# Substitutions in an antibody Fv against Dreissena polymorpha Gag protein

The target was the Gag protein of Dreissena polymorpha.

Target sequence: MERRFGSKELPETSRAKFQQATQQPGETLEDWADRVSTLATPAFRDLPDQFGQREAVSKFCQFCIDREAGKHVCFERPRTIQQAVDLVRHHQYVTQVVDGKKAKNMIKK

Starting Fv, numbered sequentially along each chain: VH: QVQLQESGPGLVKPSQTLSLTCSFSGFSGSFSDVDAGWIRQPSGKGLEWLAHIFEEDLKFYNPSLKSRLTISKDTSKNQVSLKITSVTAADTAVYFCARSEGFEGSYGSWGQGTLVTVSS VL: DIQMTQSTSSLSASVGDRVTITCRASQSVGFSLNWYQQKPGKAVKLLIYWTDELQSGVPSRFSGSGSGTDYTLTISSLQQEDFATYFCQQSQSLPFTFGQGTKLEIK

Modelled complex:
Amino acid sequence: MERRFGSKELPETSRAKFQQATQQPGETLEDWADRVSTLATPAFRDLPDQFGQREAVSKFCQFCIDREAGKHVCFERPRTIQQAVDLVRHHQYVTQVVDGKKAKNMIKK
Amino acid sequence: QVQLQESGPGLVKPSQTLSLTCSFSGFSGSFSDVDAGWIRQPSGKGLEWLAHIFEEDLKFYNPSLKSRLTISKDTSKNQVSLKITSVTAADTAVYFCARSEGFEGSYGSWGQGTLVTVSS
Amino acid sequence: DIQMTQSTSSLSASVGDRVTITCRASQSVGFSLNWYQQKPGKAVKLLIYWTDELQSGVPSRFSGSGSGTDYTLTISSLQQEDFATYFCQQSQSLPFTFGQGTKLEIK
């Protein structure tokens, strides 16, 4: 909202930054989500808000360091980036508990 | 099982407007939720994405043809249409419509294609 | 625009062969990589979506994988009906783009 008066970047530069972004080592899910949202605003400012939101959710899910959790959450079709964060965190928790209890057994996807 | 059928003019003269229609059947739910695109293939060549419509207010076009393309959805007729203005011989191709299912841009159902020839 | 490159335009093989078709993206497309089969006079058929998900009704001899910007389609034991042209396509960024196609022919 207030960020609309920040930097004057060309649309191609903003979209390129968004397209190249991935969750970095040490970046929390919340910080990654915030950065995705911040990058998406200028990248899609000439498009409907709902499209930018869908692109942000997709970017967040697909480019988590935990690629399995991210892919799983994409299939659940979250509507908001916060829902996506919550779902990735939940998937990570469930996976950690299951792996800890069944360390010698294969875990089926 | 969704079925798509393209309808087009077959032959169009240069500088005219090419109009294509895709009729949908066999889908579940509301047609307003159907996402669709148009793809073309010149003879002996690859596939070229032309346009995609998500909802009536959210349409996207291949930038190389953007000023000449119009995609629309008619929910009362279960149809998606494409218009290409100012056609030339380079627009001669088989034109496909396709439905995006699940993830956007994954075209799970395609029509058989309709050949359009641009010739004087 | 993201360019999709299929370096092999034509490939000859025999029934029963294991066939691998490759596709390279000019930048990361994440999981949003799809594979299509085209036969003359027929509707294009989606085989694999999202890198490695098998489309309903597609035989299990088809599989997909991806690492970095490199993606592959594998047919584990080629059947007579598999002779066709295969296209990769990215759906991560608009405009959606296709590879040039790889035609699989009878040896």
């Amino acid at each position: 909202m207030e960020r609309r008066f920040g930097s004057k970047e060309l649309p191609e530069t903003s979209r390129a930054k968004f397209q190249q972004a991935t969750q970095q080592p040490g970046e929390t899910l919340e910080d990654w989500a915030d950065r995705v949202s911040t990058l998406a605003t200028p990248a899609f400012r000439d498009l409907p808000d709902q499209f930018g939101q869908r692109e942000a959710v997709s970017k967040f899910c697909q480019f988590c360091i935990d690629r399995e959790a991210g892919k799983h959450v994409c299939f659940e079709r979250p509507r908001t980036i916060q829902q996506a964060v919550d779902l990735v965190r939940h998937h990570q928790y469930v996976t950690q508990v299951v792996d800890g209890k069944k360390a010698k057994n294969m875990i089926k996807k | 099982q969704v079925q798509l059928q393209e309808s087009g003019p077959g032959l169009v003269k240069p500088s005219q407007t090419l109009s294509l229609t895709c009729s949908f059947s066999g889908f579940s739910g509301s047609f307003s939720d159907v996402d669709a695109g148009w793809i073309r293939q010149p003879s002996g060549k690859g596939l070229e994405w032309l346009a995609h419509i998500f909802e009536e207010d959210l349409k996207f076009y291949n930038p190389s043809l953007k000023s000449r393309l119009t995609i629309s959805k008619d929910t009362s007729k279960n149809q998606v249409s494409l218009k290409i203005t100012s056609v030339t011989a380079a627009d001669t191709a088989v034109y496909f419509c396709a439905r995006s299912e699940g993830f956007e841009g994954s075209y799970g159902s395609w029509g058989q294609g309709t050949l359009v020839t641009v010739s004087s | 625009d993201i360019q999709m490159t299929q370096s092999t335009s034509s490939l000859s093989a025999s029934v029963g062969d294991r066939v691998t078709i490759t596709c390279r993206a000019s930048q990361s497309v994440g999981f949003s990589l799809n594979w299509y089969q085209q036969k003359p006079g027929k509707a294009v058929k989606l085989l694999i979506y999202w890198t490695d998900e098998l489309q309903s009704g597609v035989p299990s001899r088809f599989s997909g994988s991806g690492s970095g910007t490199d993606y592959t389609l594998t047919i584990s034991s080629l059947q007579q009906e598999d002779f066709a042209t295969y296209f990769c396509q990215q759906s991560q960024s608009l405009p959606f783009t296709f590879g040039q196609g790889t035609k699989l022919e009878i040896k």

All structures and effects on binding described here were computed by a model, and none was measured.

Design 1. For heavy-chain Gly102 to Leu, the model predicted essentially unaltered binding to the target. This CDR-H3 residue formed a hydrogen bond to target Arg77 through its backbone, a contact that requires no particular side chain. Leucine kept the bond and added no contact of its own, and the starting design remained the running best.

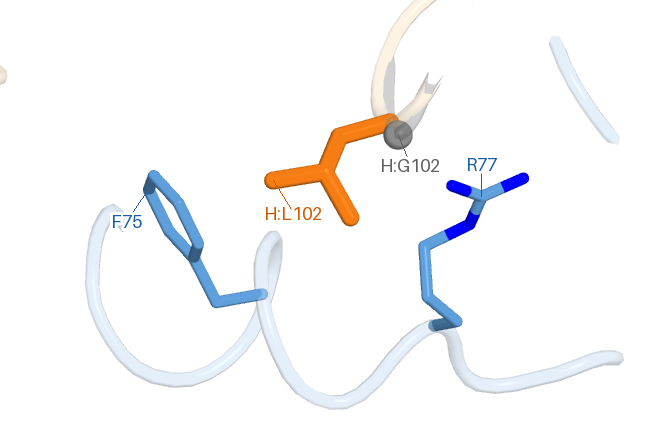
Heavy-chain Gly102 to Leu, with the old residue in gray, the new one in orange, and target Phe75 and Arg77 in blue. Only one of the repeated predictions is pictured each time, with dashes for its possible hydrogen bonds; the description keeps to bonds found in a majority of the models.

Design 2. Judged against the running best, the light-chain Glu53 to Ile variant had a far looser predicted hold on the target. The CDR-L2 glutamate had formed a salt bridge with target Lys71 and rested against target Phe75. With isoleucine, the model could not place the Fv reliably. A hydrophobic side chain might suit the phenylalanine but cannot pair with the lysine, which was the likely cost.

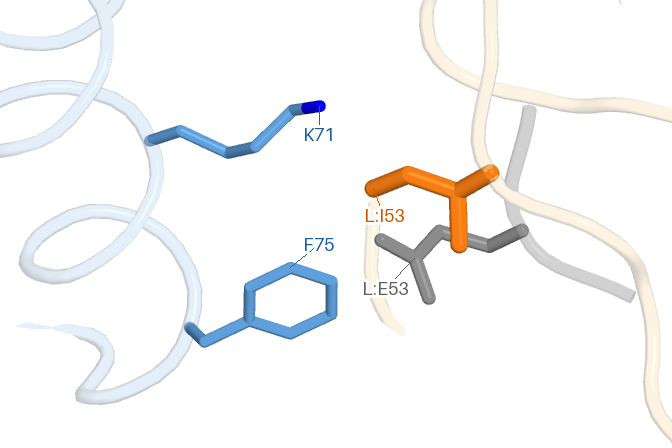
Light-chain Glu53 to Ile, with target Lys71 and Phe75.

Design 3. Per the model, heavy-chain Glu55 to Ser probably lowered affinity for the target. The CDR-H2 glutamate had only grazed target Gln50, and serine made no consistent contact, while neighboring heavy-chain Phe54 came to lie against target Arg54. These small changes did not explain the decline, and the substitution was dropped.

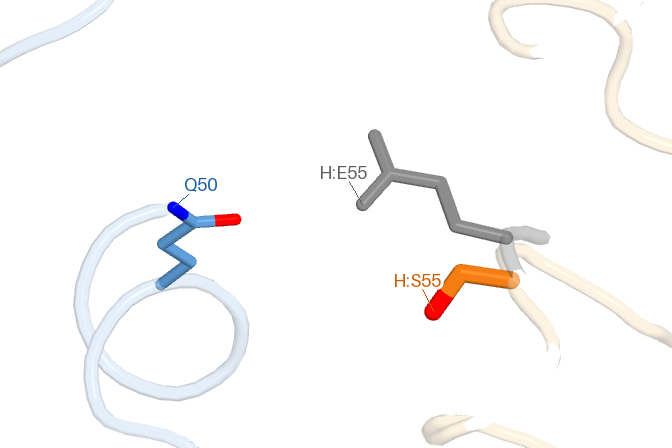
Heavy-chain Glu55 to Ser, with target Gln50.

Design 4. The binder carrying light-chain Glu53 to Gln fell far short of the running best in predicted binding. No dependable bound arrangement emerged. Glutamine has nearly the size and shape of glutamate and can form hydrogen bonds, but it is neutral. The result suggested that the charge pairing with target Lys71 mattered more than simply filling the space beside target Phe75.

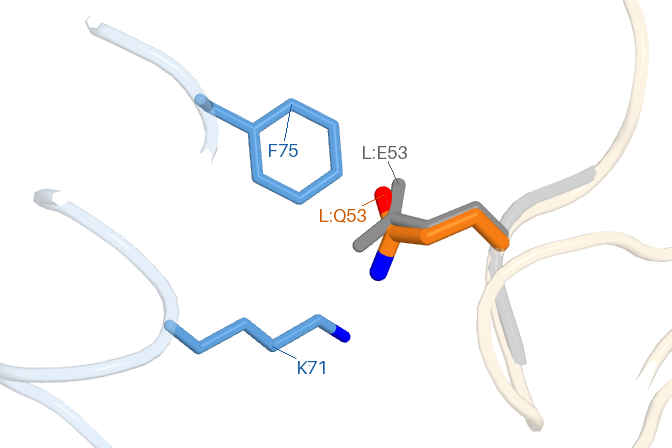
Light-chain Glu53 to Gln, overlaid on the earlier design's pose, with target Lys71 and Phe75.

Design 5. The substitution was light-chain Tyr49 to Met, and predicted binding worsened greatly. Although a framework residue, the tyrosine had lain against target Phe75. With methionine, the placement of the Fv became uncertain. A flexible, nonaromatic side chain was probably a poor replacement for the broad, rigid ring that met the target's phenylalanine.

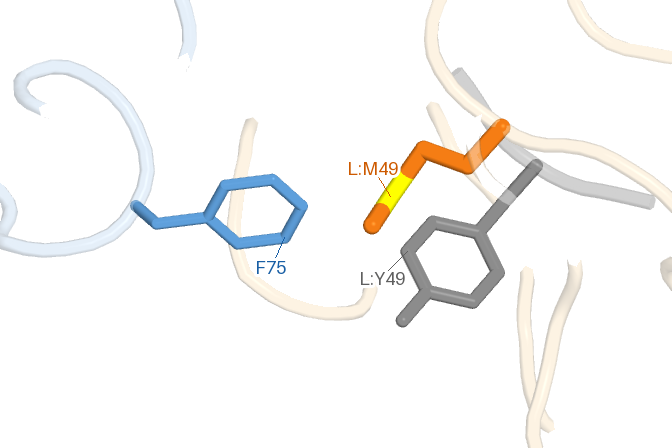
Light-chain Tyr49 to Met, with target Phe75.

Design 6. Model output for light-chain Ser32 to Asp indicated severely impaired binding. The CDR-L1 serine had formed a hydrogen bond with target Gln62, as had light-chain Gln92 and the backbone of light-chain Phe31. The aspartate variant yielded no trustworthy complex. A larger, charged group that cannot donate a hydrogen bond may have been hard to accommodate in this polar cluster.

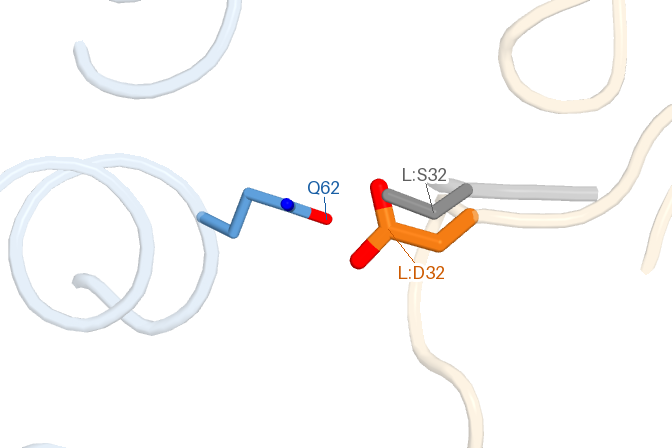
Light-chain Ser32 to Asp, overlaid on the earlier design's pose, with target Gln62.

Design 7. Compared with the running best, the heavy-chain Gly102 to Asn variant had a firmer predicted hold on the target. The backbone hydrogen bond to target Arg77 persisted, while light-chain Trp50 lost contact with target Lys71 and light-chain Leu94 with target Phe51. The contacts therefore did not account for the gain. Asparagine may have steadied the loop in a way that leucine did not, since it is less flexible than glycine yet tolerates many of the same turn conformations. This design became the running best.

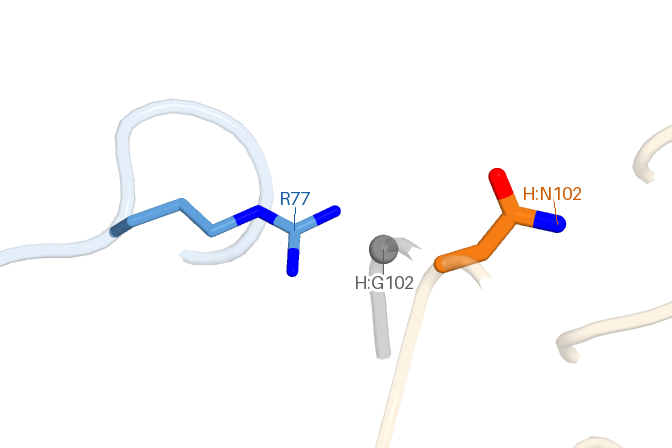
Heavy-chain Gly102 to Asn, with target Arg77.

Design 8. According to the model, heavy-chain Phe60 to Tyr probably reduced affinity. The CDR-H2 phenylalanine had sat against a hydrophobic patch formed by target Leu47 and Phe51. Tyrosine lost both contacts and only brushed target Arg15. Its added hydroxyl was plausibly unwelcome on that nonpolar surface, and phenylalanine was retained.

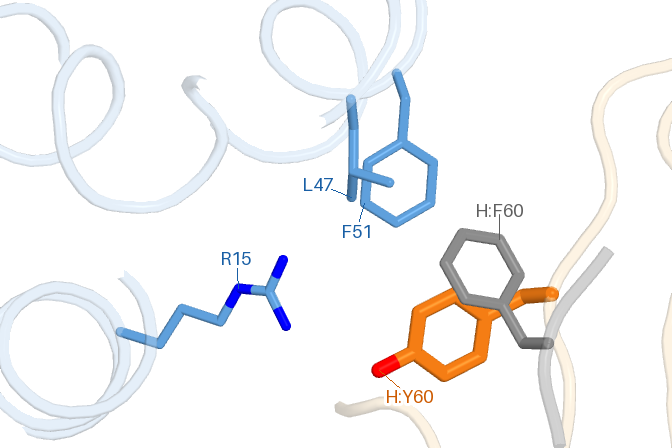
Heavy-chain Phe60 to Tyr, with target Arg15, Leu47 and Phe51.

Design 9. With light-chain Phe31 to Met, the binder underperformed the running best in modelled binding by a wide margin. This CDR-L1 phenylalanine had lain against target Gln62, Arg67 and Lys71, besides bonding to Gln62 through its backbone. With methionine, the model found no convincing way to seat the Fv. Long polar side chains have nonpolar stems, which a flat ring probably covered better than a slender chain could.

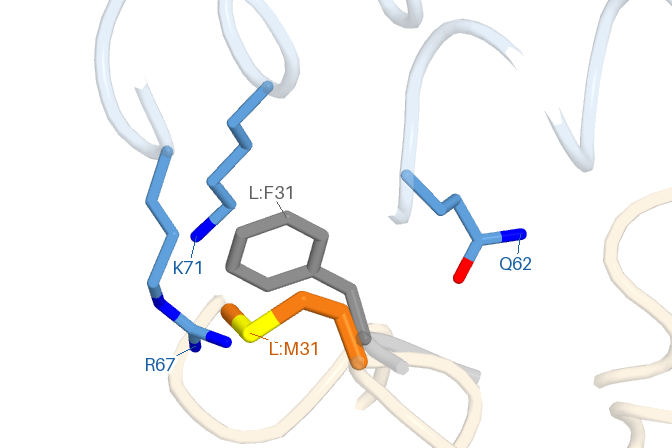
Light-chain Phe31 to Met, overlaid on the earlier design's pose, with target Gln62, Arg67 and Lys71.

Design 10. Here the substitution was light-chain Phe31 to Leu, and computed binding worsened sharply. The complex was too uncertain to show what became of the contacts with target Gln62, Arg67 and Lys71. Leucine is hydrophobic but smaller and not planar, so nonpolar character alone appeared insufficient at this position.

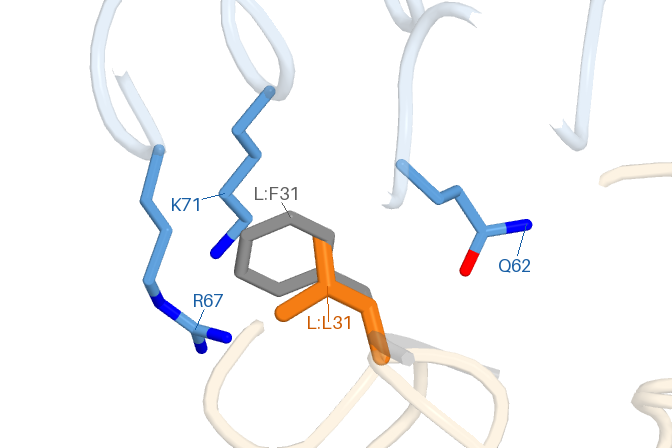
Light-chain Phe31 to Leu, overlaid on the earlier design's pose, with target Gln62, Arg67 and Lys71.

Design 11. For light-chain Ser28 to Gln, the model returned improved binding to the target. The CDR-L1 serine had made only glancing contact with target Phe63, and glutamine lightly touched both that residue and target Thr22. A longer polar side chain may have reached further along the edge of the interface, though such faint contacts offered only a partial explanation. The substitution joined heavy-chain Asn102 in the running best.

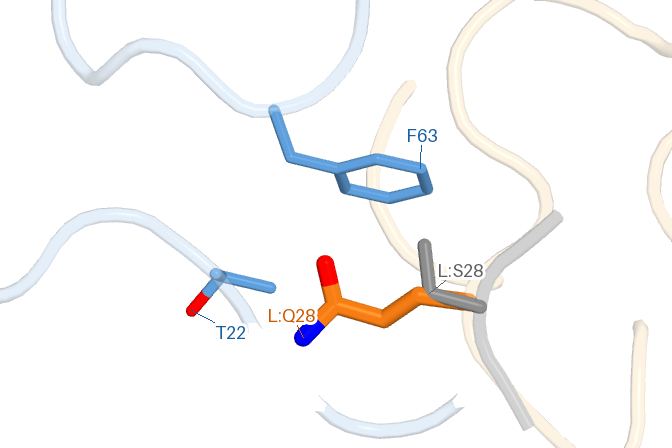
Light-chain Ser28 to Gln, with target Thr22 and Phe63.

Design 12. Against the running best, the light-chain Phe31 to Thr variant was predicted to hold the target far more loosely. Its position on the target could not be settled. Threonine is short, branched and partly polar, and it presumably could not span target Gln62, Arg67 and Lys71 as the ring had.

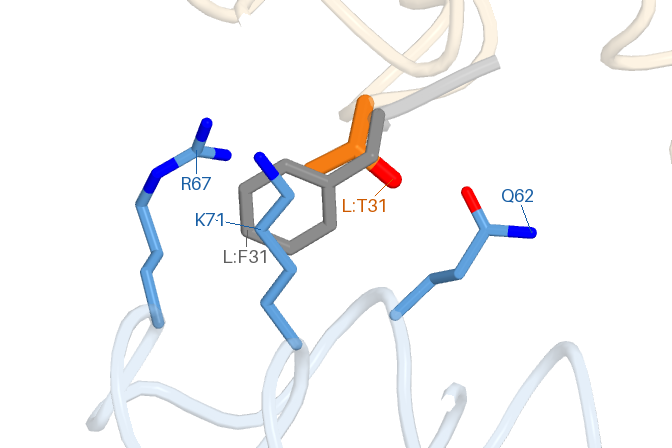
Light-chain Phe31 to Thr, overlaid on the earlier design's pose, with target Gln62, Arg67 and Lys71.

Design 13. Per the model, light-chain Phe31 to Leu, now made in the presence of light-chain Gln28, probably lowered affinity. The drop was smaller than in design 10, and the complex could be interpreted. Leucine kept the backbone hydrogen bond to target Gln62 and still met Gln62 and Lys71, but it lost target Arg67. Light-chain Glu53 also lost its close packing with target Lys71, and light-chain Ser93 its hydrogen bond to target Gln19. The full breadth of the ring again seemed to matter, and phenylalanine stayed.

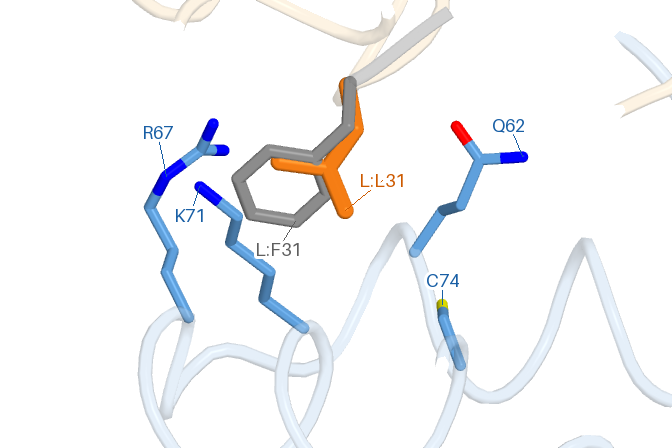
Light-chain Phe31 to Leu, with target Gln62, Arg67, Lys71 and Cys74.

Design 14. The binder carrying light-chain Glu53 to Arg underperformed the running best in predicted binding. Arginine still lay against target Phe75, but the salt bridge and packing with target Lys71 disappeared, and light-chain Tyr49 lost its contact with target Phe75. Like isoleucine and glutamine, arginine pointed to a preference for negative charge here. The contacts did not show why reversing the charge cost less than removing it, although the neutral substitutions had been made on an earlier running best.

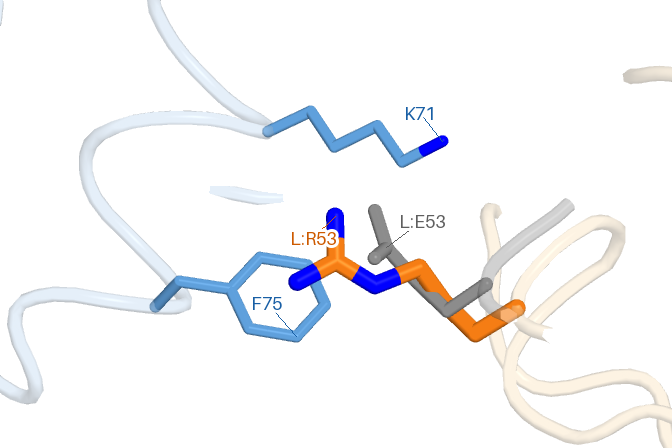
Light-chain Glu53 to Arg, with target Lys71 and Phe75.

Design 15. This design introduced light-chain Ser93 to Gly, and predicted binding held about level. The CDR-L3 serine had packed against target Gln19 and formed a hydrogen bond with it, whereas glycine scarcely reached it. That bond apparently contributed little, as is common when water can serve either partner equally well. The running best was unchanged.

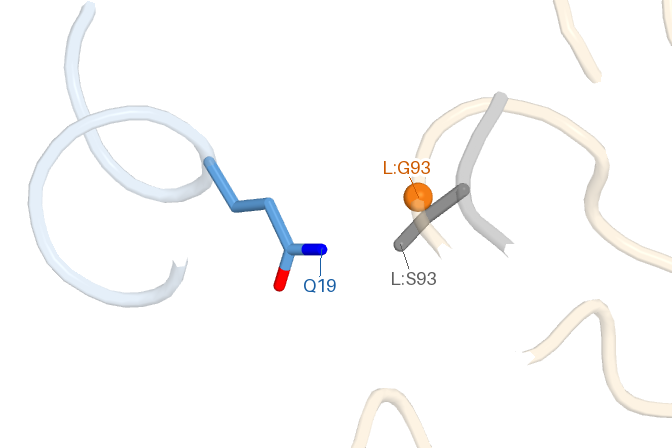
Light-chain Ser93 to Gly, with target Gln19.

Design 16. Model output for heavy-chain Asn102 to Gly, a return to the starting residue, indicated impaired binding. The backbone hydrogen bond to target Arg77 survived, but the Fv shifted on the target. Heavy-chain Asp35 gained a salt bridge with target Arg77, and heavy-chain Phe103 and light-chain Trp50 met target Lys71. Meanwhile, heavy-chain Phe54 lost target Phe51, and heavy-chain Leu58 lost target Pro48 and Phe51. The lost hydrophobic packing may have outweighed the new contacts, and asparagine was kept.

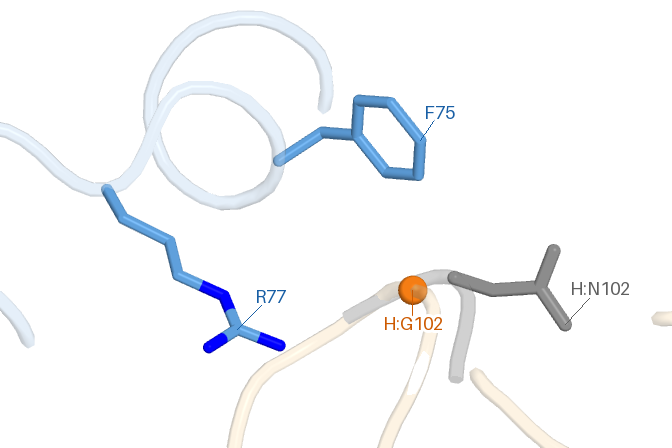
Heavy-chain Asn102 to Gly, with the previous binder overlaid on the new pose beside target Phe75 and Arg77.

Design 17. Judged against the running best, the heavy-chain Leu58 to Trp variant had a firmer modelled hold on the target. The CDR-H2 leucine had contacted target Pro48 and Phe51. Tryptophan kept both and extended to target Gln50 and Arg54, so its large indole ring probably helped by covering more of this surface. Elsewhere, target Gln19 exchanged its hydrogen bond with light-chain Ser93 for a backbone hydrogen bond with light-chain Gln28. The substitution was carried forward.

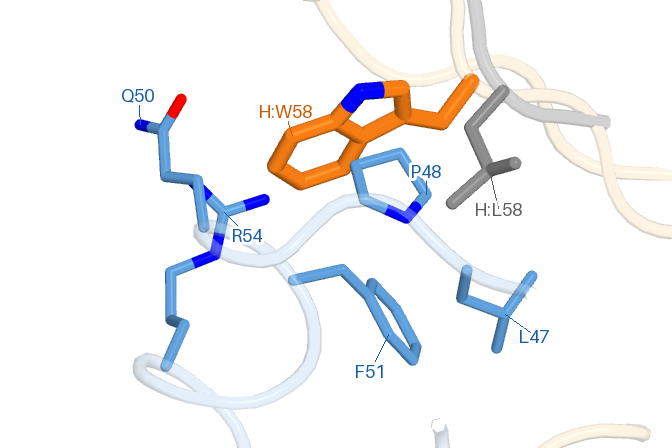
Heavy-chain Leu58 to Trp, with target Leu47, Pro48, Gln50, Phe51 and Arg54.

Design 17 was the best overall, combining heavy-chain Gly102 to Asn, light-chain Ser28 to Gln and heavy-chain Leu58 to Trp. Its predicted binding was far better than that of the starting design, and its interface was modelled with confidence.

Final sequence: VH: QVQLQESGPGLVKPSQTLSLTCSFSGFSGSFSDVDAGWIRQPSGKGLEWLAHIFEEDWKFYNPSLKSRLTISKDTSKNQVSLKITSVTAADTAVYFCARSENFEGSYGSWGQGTLVTVSS VL: DIQMTQSTSSLSASVGDRVTITCRASQQVGFSLNWYQQKPGKAVKLLIYWTDELQSGVPSRFSGSGSGTDYTLTISSLQQEDFATYFCQQSQSLPFTFGQGTKLEIK

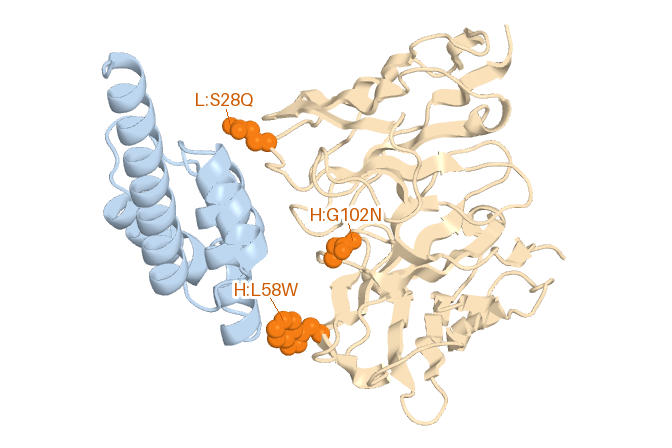
The whole final complex, with the target in pale blue, the binder in pale orange, and side chains that differ from the start as orange spheres.

On the light chain, the predictions favored keeping the residues that met target Gln62, Arg67, Lys71 and Phe75. This meant aromatic rings at light-chain positions 31 and 49, a small hydrogen-bonding serine at 32, and a negative charge at 53 to pair with target Lys71. Glutamine was preferred to serine at light-chain position 28, while the side chain at 93 appeared dispensable.

On the heavy chain, the predictions favored broad coverage of the patch around target Leu47, Pro48 and Phe51, with tryptophan at heavy-chain position 58 and phenylalanine at 60. They also preferred heavy-chain Asn102 and Glu55, for less evident reasons. The final interface included further contacts that no substitution tested: heavy-chain Glu56 and Glu104 paired with target Arg54, light-chain Asp52 paired with target Lys71, light-chain Gln92 bonded to target Gln62, and heavy-chain Phe103 and light-chain Trp50 lay against target Cys74 and Phe75.

The changes to avoid, by these predictions, were replacing the ring at light-chain position 31 or 49 with a nonaromatic side chain, removing or reversing the charge at light-chain 53, placing aspartate at light-chain 32, and adding a hydroxyl to heavy-chain Phe60.